# Fitting a nanobody to a Bacillaceae general stress protein

How can a binder cover exposed nonpolar groups while also satisfying the charged and polar ones beside them? This site on a general stress protein from Bacillaceae mixes both kinds across its loops and helices.

Target sequence: MNIQQLQSQKDFEQALETNEQFFLLKHSLTCPISSTAKQAYERFAETTRTPTYILHVQEARDLSQQIANSHDVKHESPQILQFKDHEVVWHTSHWNITPDSLERADDQS

Starting nanobody: QVQLVESGGGLVQAGGSLRLSCAASGSDEPIDYTGWYRQAPGKQRELVAAITSGDSIKYADSVKGRFTLSRDNAKNTVYLQMNSLKPEDTAVYYCNVEAWGSYWGQGTQVTVSS

Predicted complex (target, then binder):
């Protein structure tokens, strides 16, 4: 399993403590745009060495809001956030989530 | 709960125009995006056009240059202007809204005769 699910603030804090850098996808479970983004993320996760996480917006709404507030990044779904040293260094959303954009973000980190 | 009212569908000759509307109501949560999808008989539902709360717009390649998406924030309504309609545009058109969950209209039929 290359992608780990976060459900709570505690899970997110553990991801920050464990990893110098990681990606997080905010995924909306029944949204076609988010389903397409998830497929791109799954392909990316198969080849990257960077840890990859996912949360489901419907199930982890409080976590999603806390992340947006704490890092001053407007909540969107689907949304990718790249964390490095506990800070968001890159993010993108909706149809901009592609294998190419993920690979570029990964290479520039 | 978000409720969606779709309107503007119908029967039109090839080369004609229709304007679809999607009015959203009943949500206290900000809308992330509104999109139009369509489904023809025997085909999968496909994205036609979507607009985010930040006014970023995406069109399917098959409709670029013919369809225009716009938003009236005062009415909480998104419009799809469909020009130069072709028989291949025949489908049921669905409005989709993302607001901490995905919400769908009941669909409106668009039929383009040759």

Every effect on binding described here is estimated from computed structures, and none has been tested experimentally. Residues are numbered sequentially along each chain, without an antibody numbering scheme. Substitutions are always in the binder, and each variant is built from and compared with the working design, the best so far.

## CDR2 and the polar contacts of CDR1 and CDR3

Binder Ala50 and Lys58 both rest against target Trp95. What does Ala50Val/Lys58Val do?

Result: The pair is predicted to be severely damaging, and the binder cannot be placed reliably. Branched valines may fit poorly around the indole, though neither can be blamed alone.

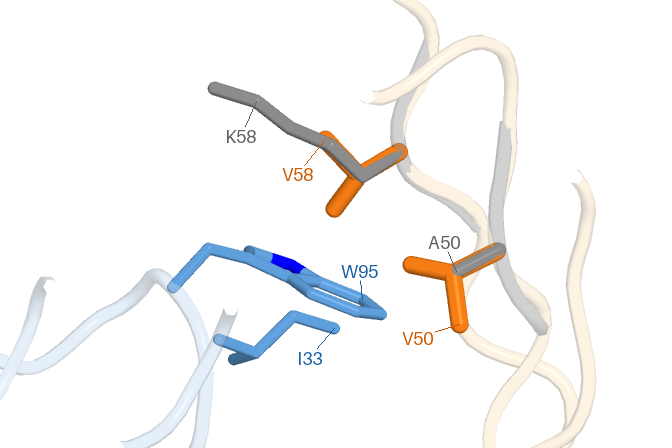
Ala50Val/Lys58Val is overlaid on the earlier design's pose near target Ile33 and Trp95, with old side chains gray, new ones orange and target residues blue. Only one of the repeated predictions is pictured each time, with dashes for its possible hydrogen bonds; the text counts only contacts that most of the models share.

Binder Lys58 lies on target Trp95, while binder Gly101 grazes target Gln58. How does Lys58Tyr/Gly101Asp fare?

Result: It is predicted to be neutral. Both positions keep their contacts and binder Leu47 reaches target Ile33, but lost polar bonds from binder Glu29 and Glu98 may offset that gain.

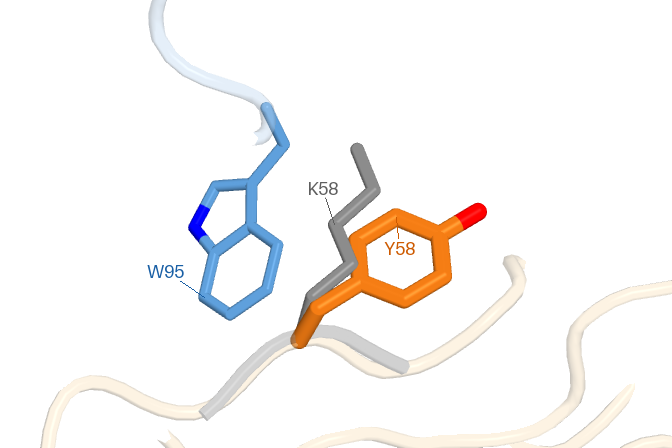
Lys58Tyr is shown beside target Trp95.

Binder Thr52 sits against target His94 and Trp95. What follows from Thr52Asn?

Result: The modelled interface holds level. The amide keeps both contacts and hydrogen-bonds to target His94, perhaps only repaying the cost of leaving water.

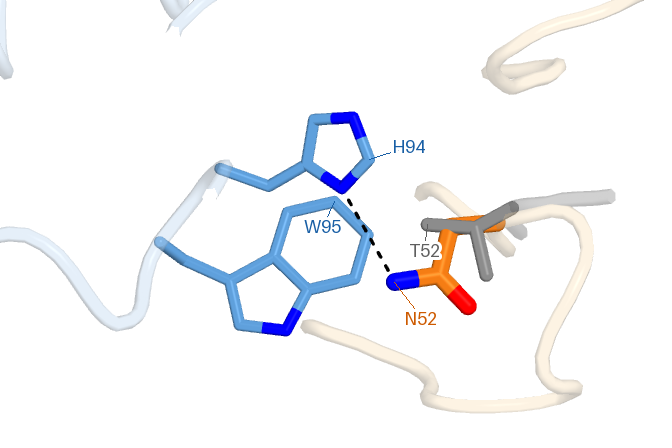
Thr52Asn is shown with target His94 and Trp95.

Binder Asp32 hydrogen-bonds to target His94 and the Ser77 backbone, close to the target's like-charged Glu76. Binder Ser102 touches target Thr30 and Cys31. What about Asp32Glu/Ser102Asp?

Result: This variant underperforms in silico. The new aspartate bonds to target Ser28 and Thr30, but position 32 loses its hydrogen bonds, and binder Tyr33 leaves target Cys31 and His94. Either substitution could be shifting the loops.

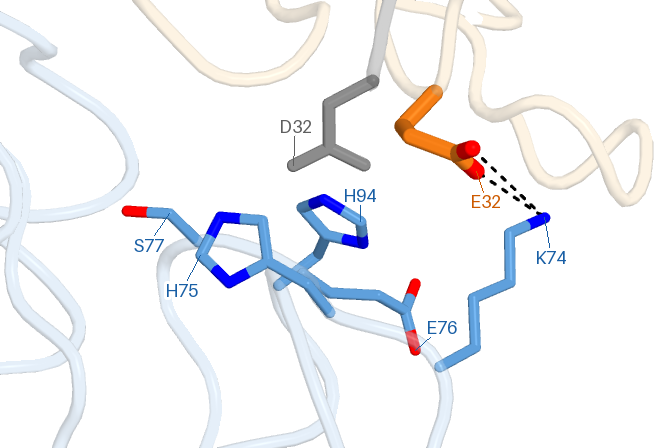
Asp32Glu appears among target Lys74, His75, Glu76, Ser77 and His94.

Binder Trp100 spans target Val57, Arg61, Ser64, Gln65 and His75, and binder Thr52 meets target His94 and Trp95. How does Thr52Ser/Trp100Ser compare?

Result: The modelled interface deteriorates. Binder Ser100 offers only a backbone hydrogen bond to target Arg61, and binder Ser52 touches only target Trp95. Losing the broad indole is a plausible cause, although it is not tested alone.

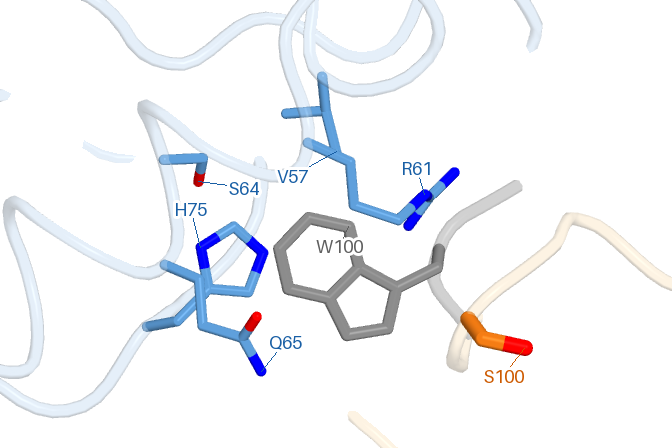
Trp100Ser is shown with target Val57, Arg61, Ser64, Gln65 and His75.

Binder Glu98 hydrogen-bonds to target Ser28 and Ser77, and binder Gly101 skims target Gln58. What does Glu98Asp/Gly101Tyr bring?

Result: It is predicted to be deleterious. The tyrosine settles on target Gln58, but the shorter acid touches target Cys31 instead of the serines, and binder Glu29 loses its salt bridge. The pair may distort CDR3.

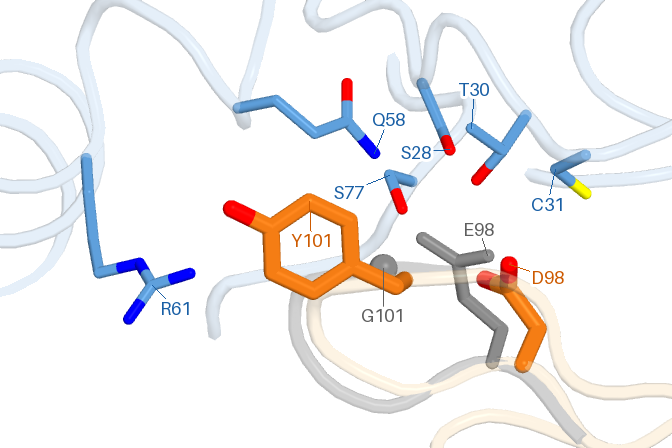
Glu98Asp/Gly101Tyr appears with target Ser28, Thr30, Cys31, Gln58, Arg61 and Ser77.

## Around target Trp95 and Arg61

Binder Thr52 contacts target His94 and Trp95, and binder Ser56 just brushes that tryptophan. What happens with Thr52His/Ser56Val?

Result: The variant underperforms badly in silico, with no dependable binding arrangement. A bulkier ring or a lost hydroxyl might be responsible, but there are no contacts to judge from.

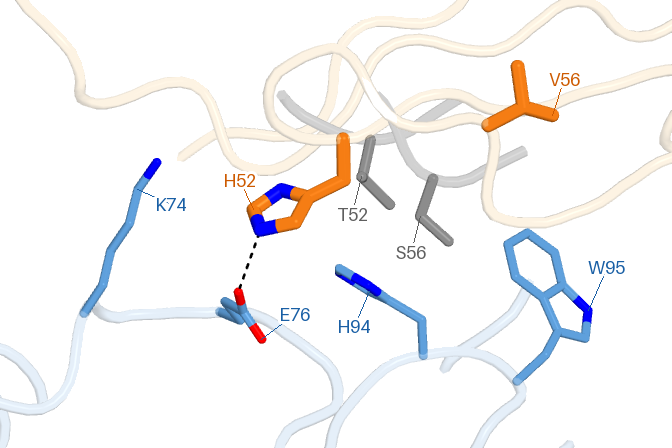
Thr52His/Ser56Val is shown near target Lys74, Glu76, His94 and Trp95.

Starting from those same contacts, how does the aromatic pair Thr52Phe/Ser56Tyr do?

Result: It is predicted to be damaging. The phenylalanine retains target His94 and Trp95, but the tyrosine finds no lasting partner and binder Ala50 loses target Trp95. Added bulk may displace CDR2.

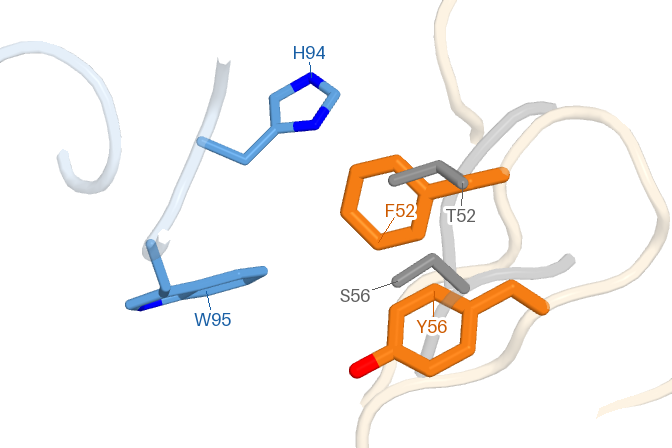
Thr52Phe/Ser56Tyr appears beside target His94 and Trp95.

Binder Glu29 forms a salt bridge with target Arg61, while binder Ile57 hardly reaches target Trp95. What comes of Glu29Arg/Ile57Leu?

Result: The pair is predicted to be tolerated, without gain. The leucine stays marginal, the arginine only grazes target Gln65, and the backbone of binder Trp100 bonds to target Arg61. The salt bridge appears dispensable.

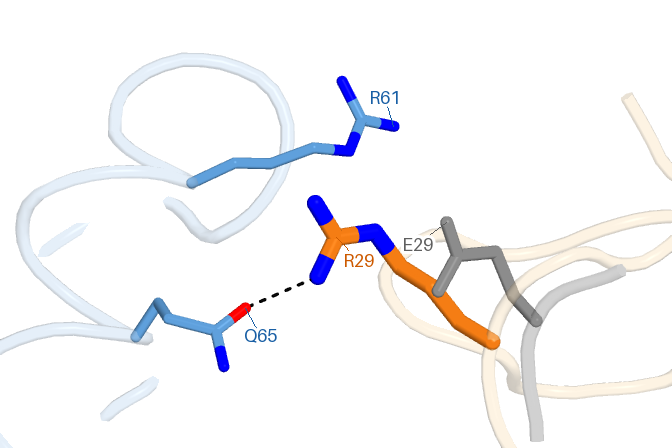
Glu29Arg is shown with target Arg61 and Gln65.

Target Trp95 has light contact with binder Ser56 and fuller contact with binder Lys58. What is the effect of Ser56Ala/Lys58Glu?

Result: The variant underperforms in silico, and its placement is uncertain. Glutamate may suit the electron-rich indole face less than lysine does, though the missing hydroxyl could also matter.

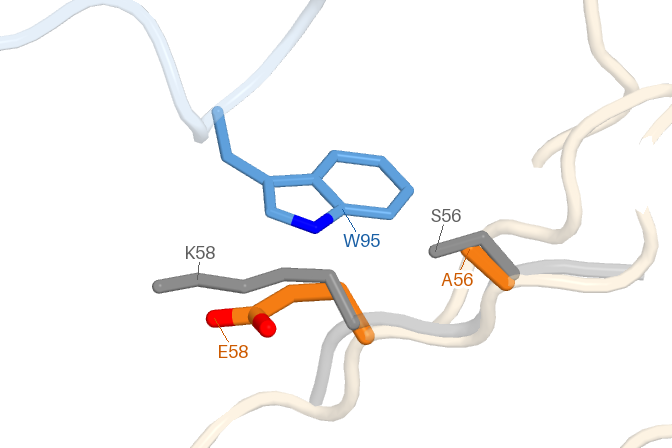
Ser56Ala/Lys58Glu appears around target Trp95.

## The surface from target Cys31 to His94

Binder Tyr33 lies against target Cys31, Ile33 and His94, and binder Glu29 pairs with target Arg61. How does Glu29Asp/Tyr33Arg fare?

Result: It is predicted to be strongly deleterious, and no trustworthy complex emerges. Burying a charge against a largely nonpolar patch is a likely cost, but the shorter acid may contribute.

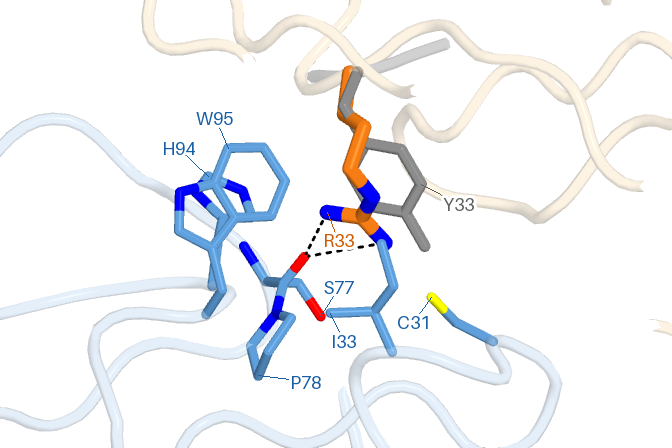
Tyr33Arg is shown among target Cys31, Ile33, Ser77, Pro78, His94 and Trp95.

Binder Ser53 hydrogen-bonds to target Lys74, and binder Gly101 lies at the edge of target Gln58. What does Ser53Pro/Gly101Gln do?

Result: It matches the working design in silico. Neither new residue holds a target contact, suggesting that the serine's bond is not essential.

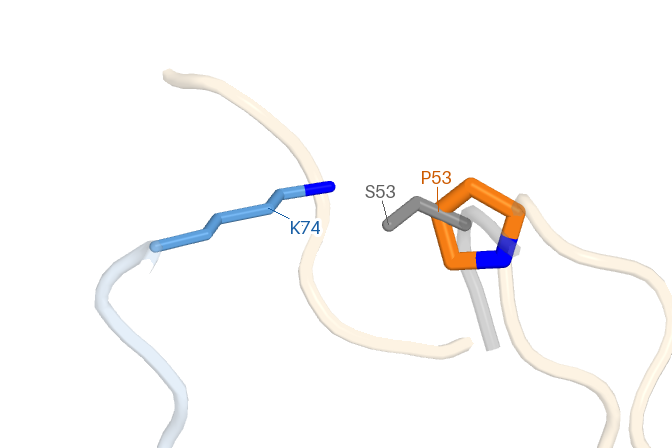
Ser53Pro appears beside target Lys74.

With binder Tyr33 still covering target Cys31, Ile33 and His94, what does Tyr33Ile alone change?

Result: The modelled interface improves greatly, and this becomes the working design. Binder Ile33 nestles against target Ile33 and His94, binder Ser56 bonds to target Trp95, and binder Glu98 contacts target Cys31. A compact hydrophobic side chain probably lets the surfaces seat better, even though the binder loses its Glu29 salt bridge and Glu98 hydrogen bonds.

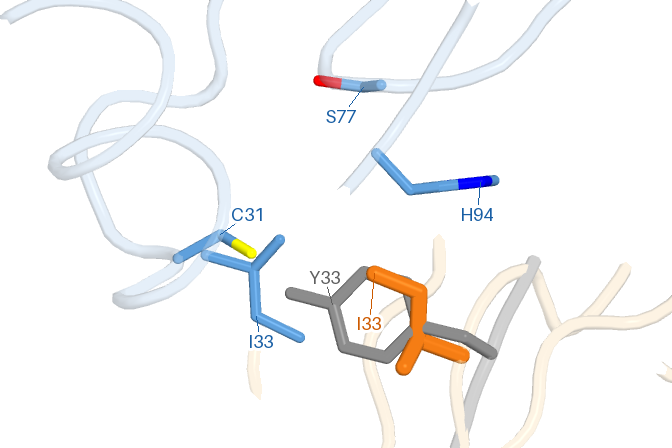
Tyr33Ile is shown with target Cys31, Ile33, Ser77 and His94.

## CDR3 and target Thr30

Binder Ser102 now rests on target Thr30. What follows from Ser102Arg?

Result: The modelled interface deteriorates sharply. Arginine reaches target Thr30 and Pro32, while binder Tyr37 and Trp104 lose that proline and binder Ala50 loses target Trp95. The long side chain seems to wedge the framework away.

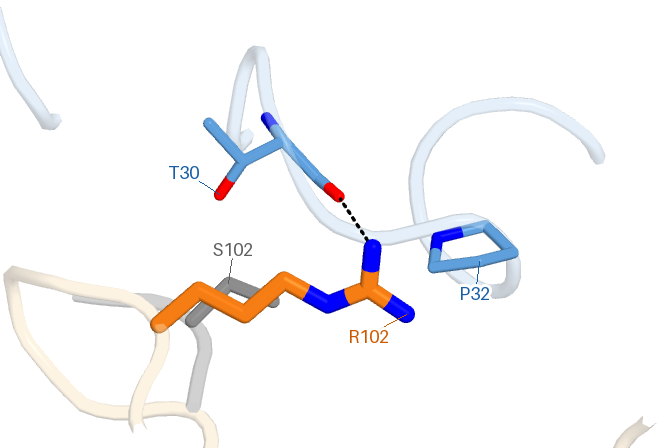
Ser102Arg appears with target Thr30 and Pro32.

Binder Ser56 touches and hydrogen-bonds to target Trp95, whereas binder Ala99 has no consistent target partner. How does Ser56Asp/Ala99Leu compare?

Result: The pair is predicted to be beneficial and joins the working design. Aspartate keeps the serine's contacts, and leucine stays off the target. The binder's Glu29 salt bridge returns, and binder Ser102 hydrogen-bonds to target Thr30. A stronger acceptor at 56 or a better-supported CDR3 could explain the gain.

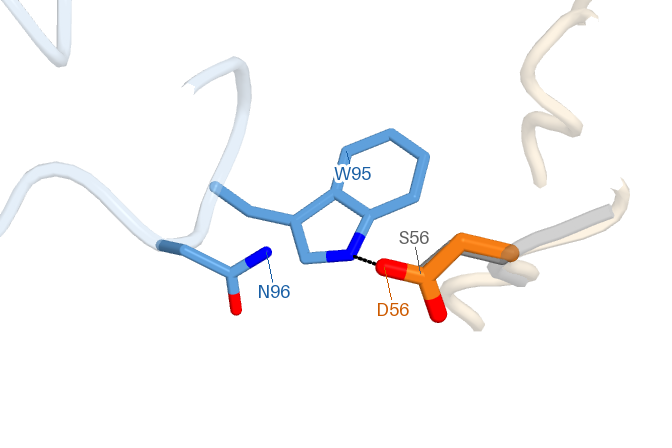
Ser56Asp is shown near target Trp95 and Asn96.

## The target loops carrying Glu76 and His94

Binder Asp32 bonds to target His94 and the Ser77 backbone beside target Glu76, and binder Thr52 leans on target His94 and Trp95. What does Asp32Glu/Thr52Asn do here?

Result: It is predicted to be neutral and is not kept. Glutamate preserves the hydrogen bonds this time, and asparagine adds its own to target His94. Either acid can apparently fit, depending on its surroundings.

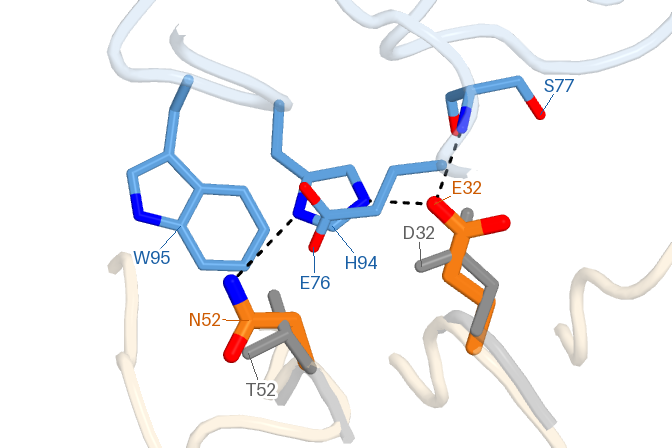
Asp32Glu/Thr52Asn appears with target Glu76, Ser77, His94 and Trp95.

Binder Thr52 and Lys58 both touch target Trp95, and the threonine also meets target His94. What comes of Thr52Asn/Lys58Tyr?

Result: This variant outperforms the working design in silico and replaces it. Asparagine bonds to target His94, both new residues lie against target Trp95, and binder Leu47 meets target Ile33. Each substitution has appeared in neutral variants, so the gain may depend on their pairing or on the substitutions already adopted.

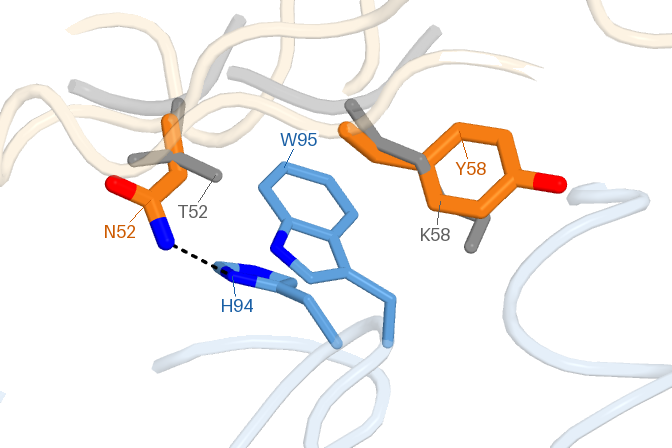
Thr52Asn/Lys58Tyr is shown beside target His94 and Trp95.

Binder Ser53 bonds to target Lys74, and binder Asp56 now bonds to target Trp95 and Asn96. What about Ser53Asp/Asp56Met?

Result: The modelled interface neither improves nor deteriorates. Binder Asp53 forms a salt bridge with target Lys74, perhaps offset by repulsion from target Glu76 and by the methionine making only glancing contact.

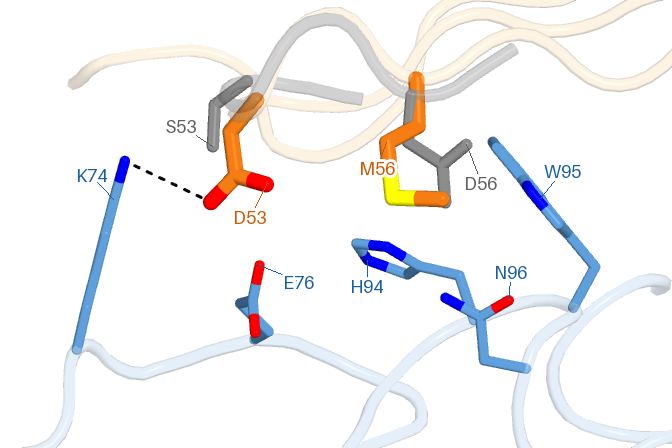
Ser53Asp/Asp56Met appears with target Lys74, Glu76, His94, Trp95 and Asn96.

Binder Asp56 bonds to target Trp95 and Asn96, while binder Gly101 brushes target Thr30 and Gln58. How does Asp56Ser/Gly101Thr fare?

Result: The pair is predicted to be tolerated but brings no advantage. Serine keeps target Trp95 and loses Asn96, and threonine remains peripheral. A charge at 56 therefore seems unnecessary.

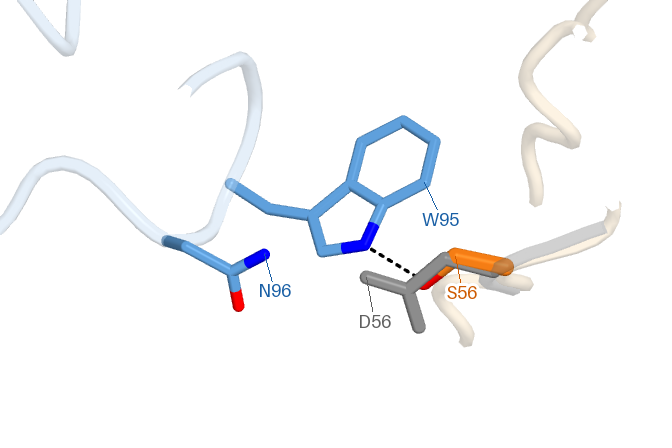
Asp56Ser is shown with target Trp95 and Asn96.

## The whole interface

The best design carries Tyr33Ile/Thr52Asn/Ser56Asp/Lys58Tyr/Ala99Leu. It far outperforms the starting nanobody in silico, and its interface is modelled with confidence.

Final sequence: QVQLVESGGGLVQAGGSLRLSCAASGSDEPIDITGWYRQAPGKQRELVAAINSGDDIYYADSVKGRFTLSRDNAKNTVYLQMNSLKPEDTAVYYCNVELWGSYWGQGTQVTVSS

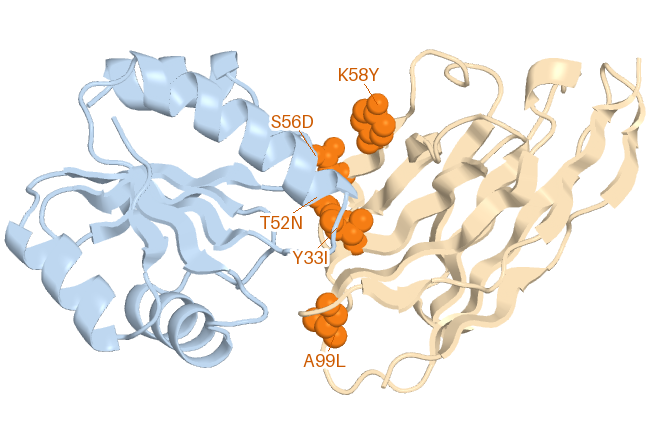
The final complex shows the target in pale blue and the binder in pale orange, with side chains that differ from the start as orange spheres.

What does this target want? The predictions most clearly favor a compact hydrophobic side chain at binder position 33, facing target Ile33 and His94. Around target His94 and Trp95, they favor binder Asn52 and Tyr58 together, alongside a small Ala50 and an aspartate or serine at 56. Binder Leu99 may help indirectly, though it is never tested alone.

The favored models also retain an acid at binder position 32, the broad binder Trp100 against target Val57, Arg61, Ser64 and His75, and a small binder Ser102 that leaves room for framework Tyr37 and Trp104 on target Pro32. Binder positions 29, 53 and 101 appear more forgiving.

The predictions argue against arginine at binder position 102. Less directly, through paired substitutions, they also disfavor a charge at 33, rings at 52, valines at 50 and 58, an acid at 58, and shrinking binder Trp100.